Scientist: The target is adenosylcobinamide kinase from Mycobacteriales: MPPPSADPVRPPRTLVLGGARSGKSAYAENLAGADEPVRYVATSVPDPADLDFAERIAVHRQRRPSDWSVIESIDPAGVLADPSTGATLIDDIGTWLTARIDARAAWDAPRGTVGPDADELVAAVAAYPGHLVIVSPEVGMGVIPATRSGRLFRDEIGALNQRLAAACDEAFLVVAGLPLRLK

The starting design is a 67-residue minibinder: SEYERQLAEYQAQYDVVHAQQKELFERFAANGGKFTPEDQALFIRLLKEIWGIMAKQAEVEEKLAQQ

Computed backbone of the complex, before any changes:
Amino acid sequence: MPPPSADPVRPPRTLVLGGARSGKSAYAENLAGADEPVRYVATSVPDPADLDFAERIAVHRQRRPSDWSVIESIDPAGVLADPSTGATLIDDIGTWLTARIDARAAWDAPRGTVGPDADELVAAVAAYPGHLVIVSPEVGMGVIPATRSGRLFRDEIGALNQRLAAACDEAFLVVAGLPLRLK
Amino acid sequence: SEYERQLAEYQAQYDVVHAQQKELFERFAANGGKFTPEDQALFIRLLKEIWGIMAKQAEVEEKLAQQ
Repeated sequence: MPPPSADPVRPPRTLVLGGARSGKSAYAENLAGADEPVRYVATSVPDPADLDFAERIAVHRQRRPSDWSVIESIDPAGVLADPSTGATLIDDIGTWLTARIDARAAWDAPRGTVGPDADELVAAVAAYPGHLVIVSPEVGMGVIPATRSGRLFRDEIGALNQRLAAACDEAFLVVAGLPLRLK
Repeated sequence: SEYERQLAEYQAQYDVVHAQQKELFERFAANGGKFTPEDQALFIRLLKEIWGIMAKQAEVEEKLAQQ
């Protein structure tokens, strides 16, 4: 006779890493939206000159408008403080980090200047009880950037990705549209 | 300076590990987007090595900026 009660399996928190045009967003969308509506968190501030971003958002809003919601926010930690009954998809951490460095005027500052922002996000992910998928750029397989600002971004996102992977239940690296499980 | 020498050494270490990553990805692609269990373990180890080297580079670069 099986045990009469096991605690409900908690939905996973999943980190999805990949390079530019790796297919990481498509894979993350499939993980989040396979069986349920999605709260999509777009982490960039809208830029009227960025027509590609506006087009992506429009496609999302058309795909399943009744099943998906879209939130444009530079505060994903704040969004996670209000748990959803469906999946939450944050796309992506790299754009968010760029916005935080910009907001603090920190491109010429020492590494760690955005540490409080990273701490807040990691704590929010670690505490999140629901189904969560997070997209972030992978930076440990590329050419080292020639500029200090490029190396700063690489180092900050790389450190943050390790902390996010530790806070998540699963992590994948997507290469050429193909997912590799990291944990 | 000594810090510049250390950065050059970490760059060389990075390049060695990065070359191993590239060879491994060639096998991944040649095998239809799959690793053997041994190659998957190696890939994860190489990625962690890269993360460690990146942390060392960052530490030294900050020290160089304080000179």

How does it sit?

Colleague: All structures and binding changes here are computed predictions, not observations. The binder lays two helices against the target. The first follows the target's Gly140 to Ile144 loop. The binder's Phe25, Phe28, Phe35 and Phe43 cover a hydrophobic patch including target Val175, Leu178 and Leu180. On the second helix, Glu61 and Glu62 pair with target arginines.

Scientist: In the first trial, does Gln21 to Asp give the target a stronger partner?

Colleague: No, a weaker one is predicted. Gln21 hydrogen-bonds to the target's Gly140 backbone and rests against Met141. With Asp, no reliable pose emerges; a negative charge may be unwelcome there.

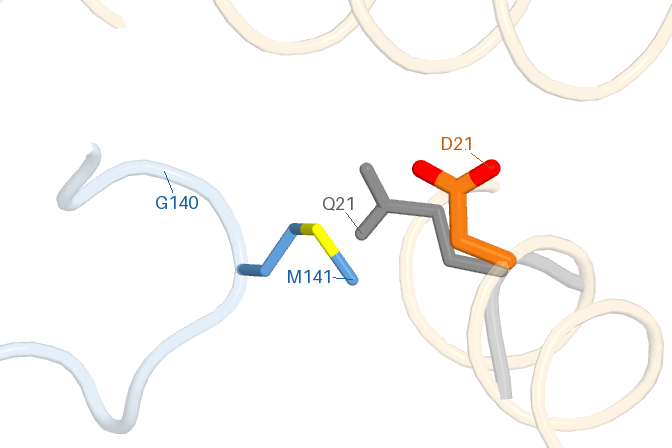
Gln21 to Asp near target Gly140 and Met141, with the old side chain gray, the new one orange and target residues blue. Only one of the repeated predictions is pictured each time, with dashes for its possible hydrogen bonds; the text counts only contacts that most of the models share.

Scientist: Does the Gly32 to Gln variant gain or lose affinity?

Colleague: Neither; predicted affinity is about unchanged. Neither residue makes lasting target contact from this binder loop. The parent sequence stays.

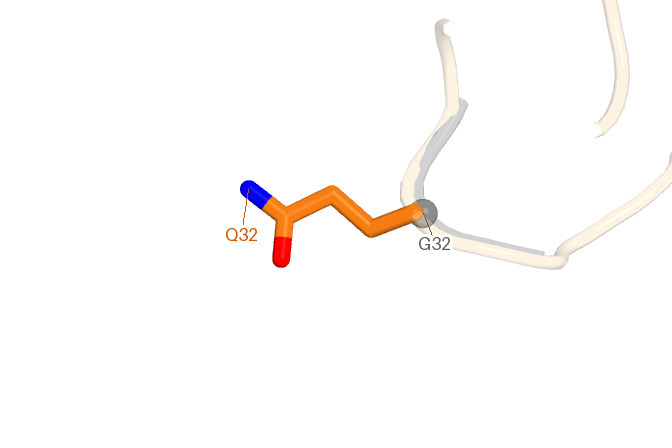
Gly32 to Gln, with no target residue close enough to draw.

Scientist: Does Glu61 to Trp retain, exceed or fall short of the parent sequence's binding?

Colleague: It is predicted to fall short. Glu61 forms salt bridges with target Arg111 and Arg151. Trp has no charge to offer them, and the pose becomes uncertain.

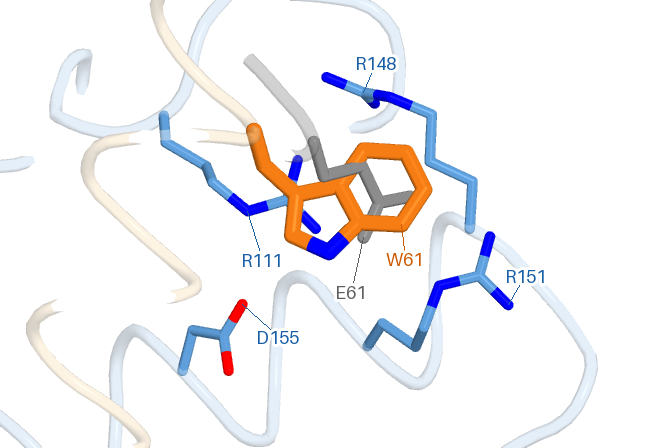
Glu61 to Trp near target Arg111, Arg148 and Arg151.

Scientist: What is the net effect of Gln40 to Asn?

Colleague: A predicted loss in binding. Gln40, on the second helix, lies against target Leu180. Asn keeps the amide but may be too short, though without a dependable pose that is a guess.

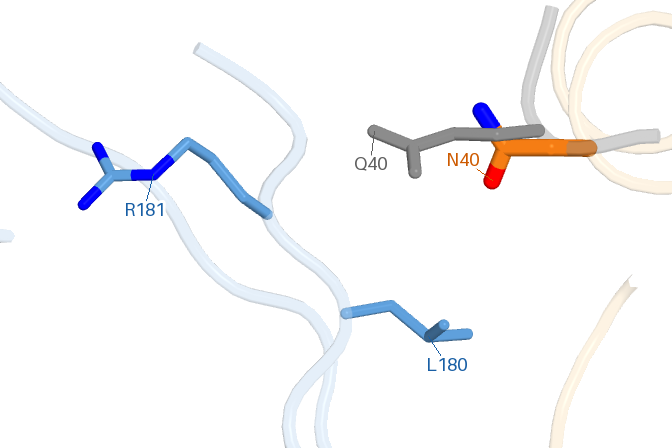
Gln40 to Asn near target Leu180 and Arg181.

Scientist: Should Ala58 to Leu bind worse than the parent sequence?

Colleague: Yes, it is expected to. Ala58 nestles against target Arg111 and Asp155, while the Leu variant has no convincing placement. A bulky hydrophobic group probably crowds those charged residues.

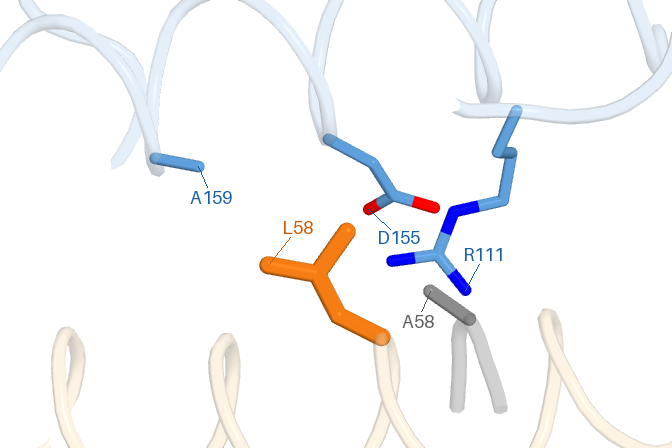
Ala58 to Leu near target Arg111, Asp155 and Ala159.

Scientist: How do Glu26 to Ala and Ala29 to Val together alter the interaction?

Colleague: The modelled interaction is enhanced, making this the parent sequence. Both lie on the first helix and previously made no steady contact. Ala26 still makes none, but Val29 grazes target Leu178, and the binder's Phe28 now also reaches Leu180. Fuller hydrophobic coverage may help, though neither mutation can be credited alone.

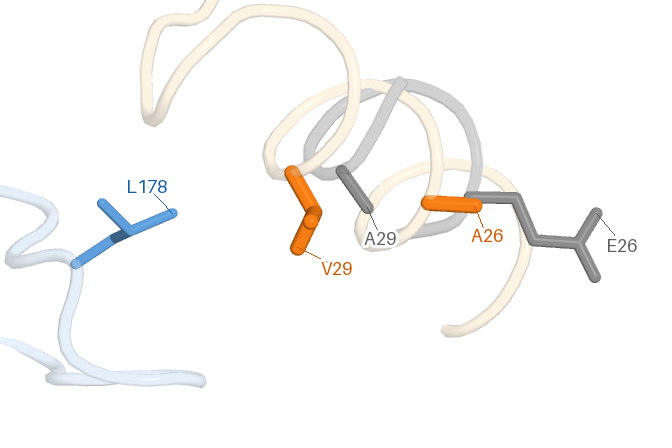
Glu26 to Ala and Ala29 to Val, with target Leu178.

Scientist: Do Gln11 to Leu, Phe28 to Met and Met54 to Trp together make a stronger partner?

Colleague: No, a weaker one in the prediction. Leu11 meets target Ile144 more fully. Trp54 keeps the contact with target Arg154, adds Ile144 and hydrogen-bonds to the Gly140 backbone. But Met28 loses target Leu180 and only brushes Leu178, while the binder's Gln21 and Ile50 lose contacts with Gly140. The gains apparently fail to cover the losses.

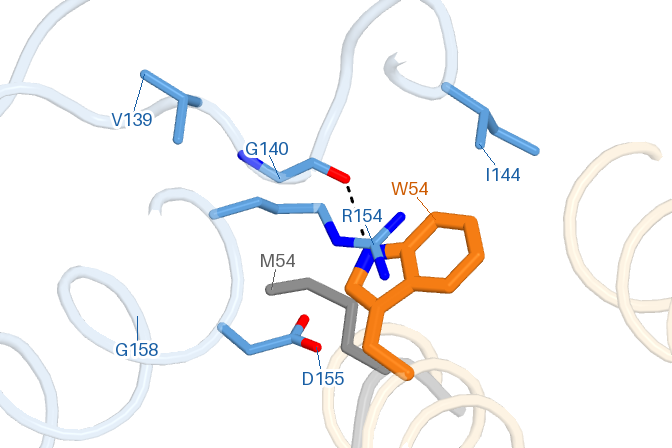
Met54 to Trp near target Gly140, Ile144 and Arg154.

Scientist: Does His18 to Arg gain or lose affinity?

Colleague: It loses predicted affinity. His18 lies against target Met141 and Gly142. Arg hydrogen-bonds to the Met141 backbone but leaves Gly142, and the binder's Gln21 loses its hold on that loop. The longer side chain may disturb its neighbour.

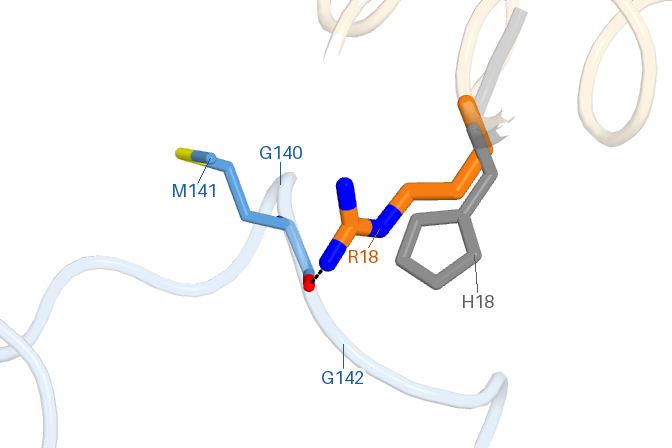
His18 to Arg near target Gly140, Met141 and Gly142.

Scientist: Does Gln21 to Lys with Ile50 to Leu retain, exceed or fall short of the parent sequence's binding?

Colleague: It is predicted to fall far short. Both original residues touch target Gly140, and the variant has no trustworthy pose. Added charge or altered branching could spoil that fit; the trial cannot separate them.

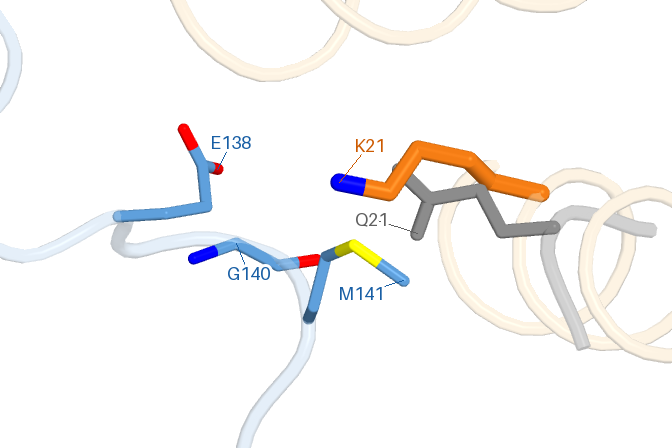
Gln21 to Lys near target Glu138, Gly140 and Met141.

Scientist: What is the net effect of Gln11 to Asp, Tyr14 to Arg and Phe28 to Trp?

Colleague: A large predicted loss, with the pose unresolved. Gln11 skims target Ile144, while Tyr14 rests on it and hydrogen-bonds to the Gly142 backbone. Phe28 covers target Leu178 and Leu180. New charges beside Ile144 or the larger ring could be responsible.

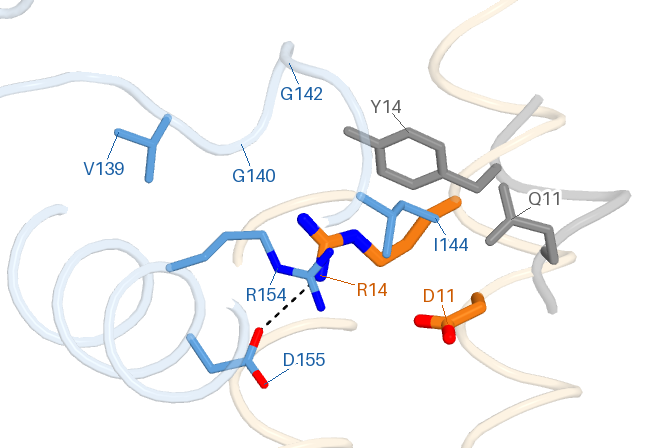
Tyr14 to Arg and Gln11 to Asp, with target Gly142, Ile144 and Arg154.

Scientist: Should Glu61 to Phe bind worse?

Colleague: Yes, far worse by the prediction, with no credible pose. Like Trp, Phe cannot form the salt bridges to target Arg111 and Arg151, suggesting that the charge matters.

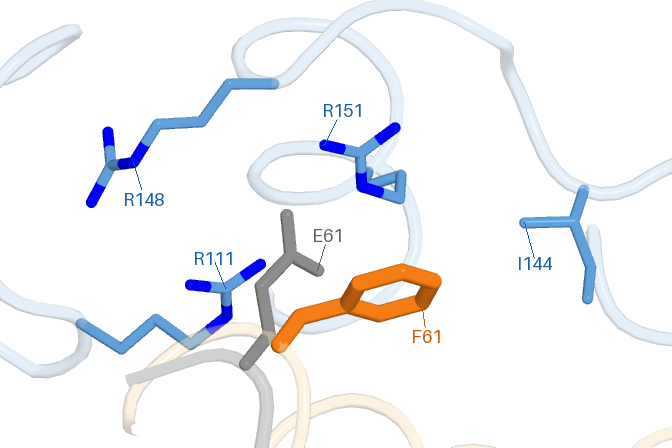
Glu61 to Phe near target Arg111, Arg148 and Arg151.

Scientist: How does Glu62 to Leu alter the interaction?

Colleague: The modelled interaction is greatly diminished. Glu62 touches target Pro110, hydrogen-bonds to the Arg111 backbone and forms salt bridges with Arg111 and Arg148. Leu's side chain can supply none of the polar bonds, plausibly why no firm pose appears.

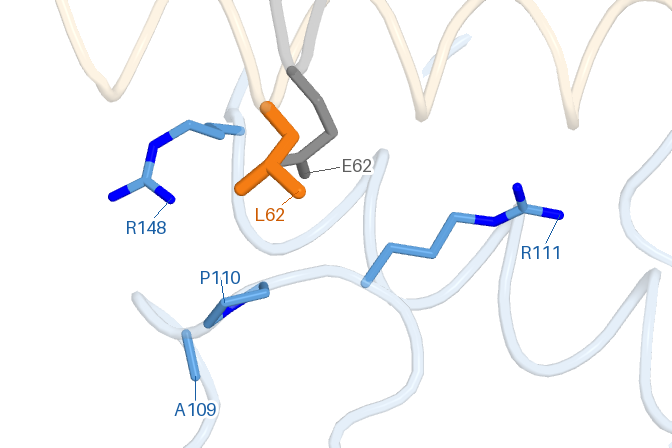
Glu62 to Leu near target Pro110, Arg111 and Arg148.

Scientist: Does Gln21 to Leu with Glu61 to Leu give a stronger partner?

Colleague: No, a much weaker one is predicted, with an uncertain pose. This removes both the amide that bonds to target Gly140 and the acid that pairs with Arg111 and Arg151. Each mutation's share is unknown.

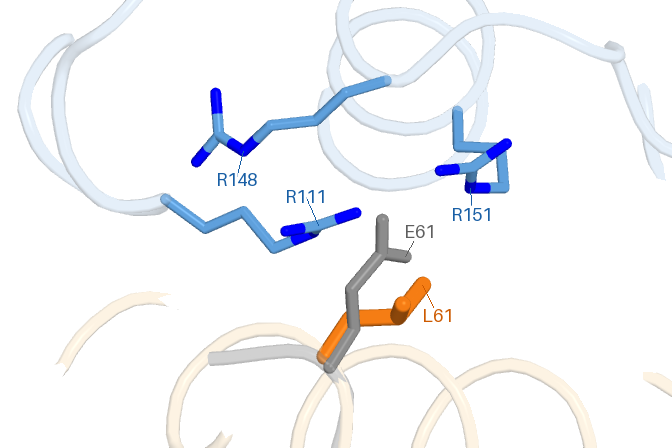
Glu61 to Leu, laid onto the earlier design's pose, near target Arg111, Arg148 and Arg151.

Scientist: Does Phe25 to Leu gain or lose affinity?

Colleague: It gains a great deal of predicted affinity and becomes the parent sequence. Leu contacts target Met141 and Val175 as Phe did, and the binder's Val29 settles onto Leu178. However, the binder's Gln21 loosens from the target loop and Gln40 leaves Leu180. A smaller hydrophobic group may seat the helix better, but the contacts don't explain so large a gain.

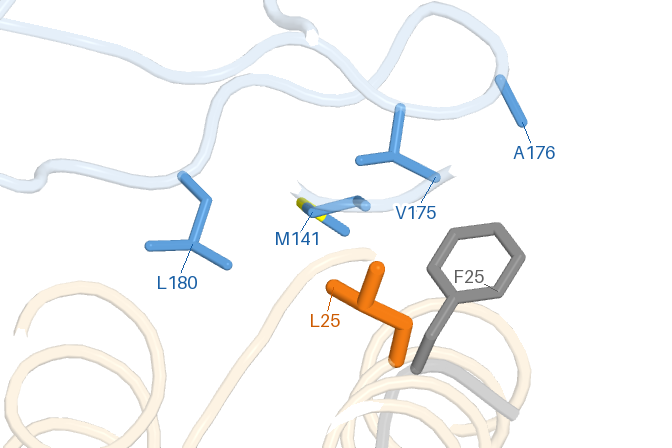
Phe25 to Leu near target Met141 and Val175.

Scientist: Does Glu61 to Tyr retain, exceed or fall short of that binding?

Colleague: It falls short in the prediction. Tyr leans on target Arg151, but the salt bridges go, as does the binder's Glu62 bridge to Arg148. Its Tyr14 and His18 also lose contacts. Again, a ring seems a poor substitute for charge.

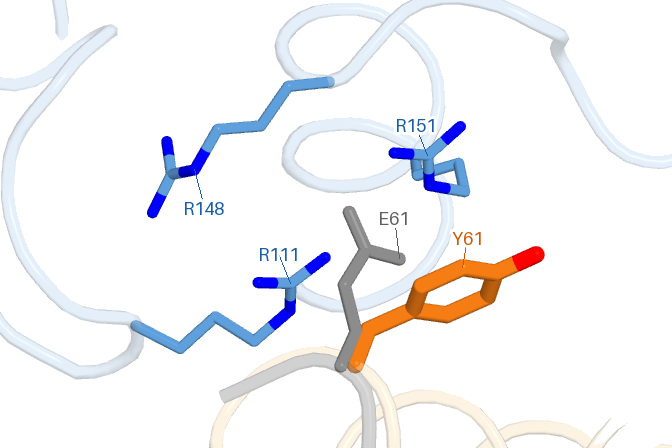
Glu61 to Tyr near target Arg111, Arg148 and Arg151.

Scientist: What is the net effect of Gln21 to Arg?

Colleague: A predicted loss in binding. Gln21 now only grazes target Gly140 and Met141, whereas Arg bonds to the Gly140 backbone and rests on Met141. Those contacts don't explain the loss. As with Asp, charge may be costly here.

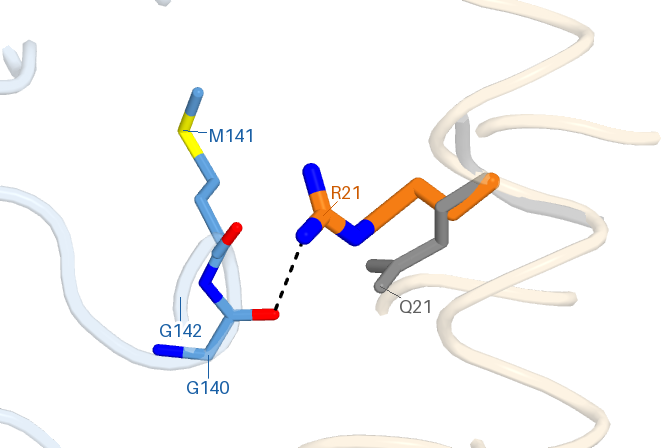
Gln21 to Arg near target Gly140, Met141 and Gly142.

Scientist: Should Tyr14 to His, Gln21 to Asn and Ala58 to Gly together bind worse?

Colleague: No, the variant is expected to bind better, and becomes the parent sequence. His14 keeps target Ile144 but drops the Gly142 hydrogen bond. Asn21 settles against target Met141, Gly58 eases away from Arg111 and Asp155, and the binder's Val29 gains Ala176. The binder's His18 and Phe43 lose some contact. Smaller residues may fit better, but none is tested alone.

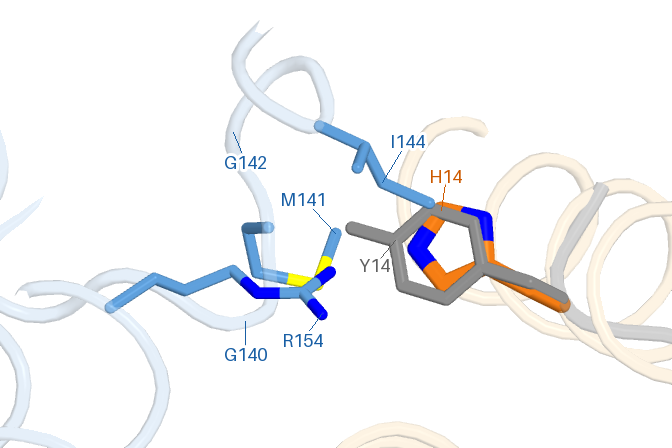
Tyr14 to His near target Gly142 and Ile144.

Scientist: How does Glu62 to Asp alter the interaction?

Colleague: It leaves the modelled interaction about the same, so the parent sequence stays. Asp keeps the target Pro110 contact, the Arg111 backbone bond and the bridges to Arg111 and Arg148, while contacts elsewhere shuffle. Given the Leu result, charge appears to matter more than length.

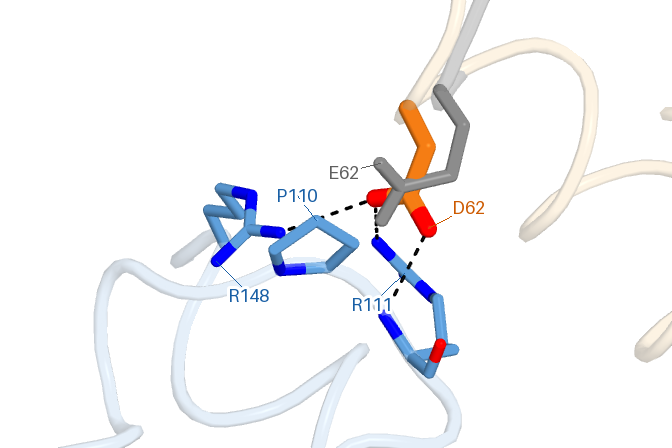
Glu62 to Asp near target Pro110, Arg111 and Arg148.

Scientist: Which design is best overall?

Colleague: The one carrying Tyr14 to His, Gln21 to Asn, Phe25 to Leu, Glu26 to Ala, Ala29 to Val and Ala58 to Gly. It has a confident pose and is predicted to bind far better than the start: SEYERQLAEYQAQHDVVHAQNKELLARFVANGGKFTPEDQALFIRLLKEIWGIMAKQGEVEEKLAQQ

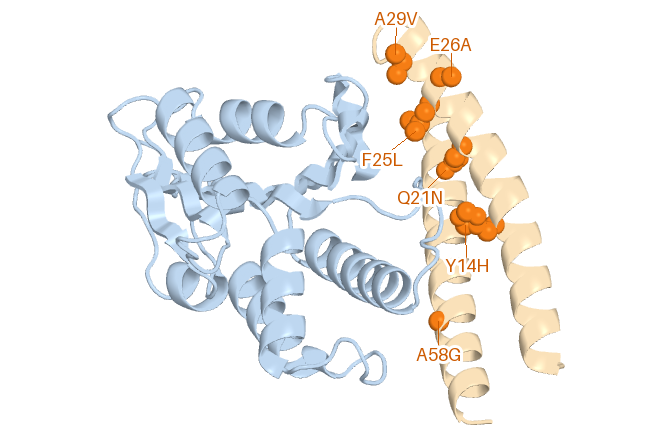
The final complex, with the target pale blue, the binder pale orange and side chains that differ from the start as orange spheres.

Scientist: What does this target want from a binder?

Colleague: The predictions favor acids facing its Arg111, Arg148 and Arg151: Glu at binder position 61, and Glu or Asp at 62. They favor hydrophobic cover for its Met141 and the patch from Leu173 to Leu182, supplied by the binder's Leu25, Phe28, Val29, Phe35, Phe43, Ile44 and Leu47, with Leu clearly preferred over Phe at 25.

Along the target's Gly140 to Ile144 loop, the best design uses His at binder positions 14 and 18 and a neutral amide at 21, though His14 and Asn21 are supported only in combination. The predictions favor a small residue at 58 and Gln over Asn at 40. They argue against charge at 21, Arg at 18, bulk at 58, and aromatic or hydrophobic replacements for the two acids.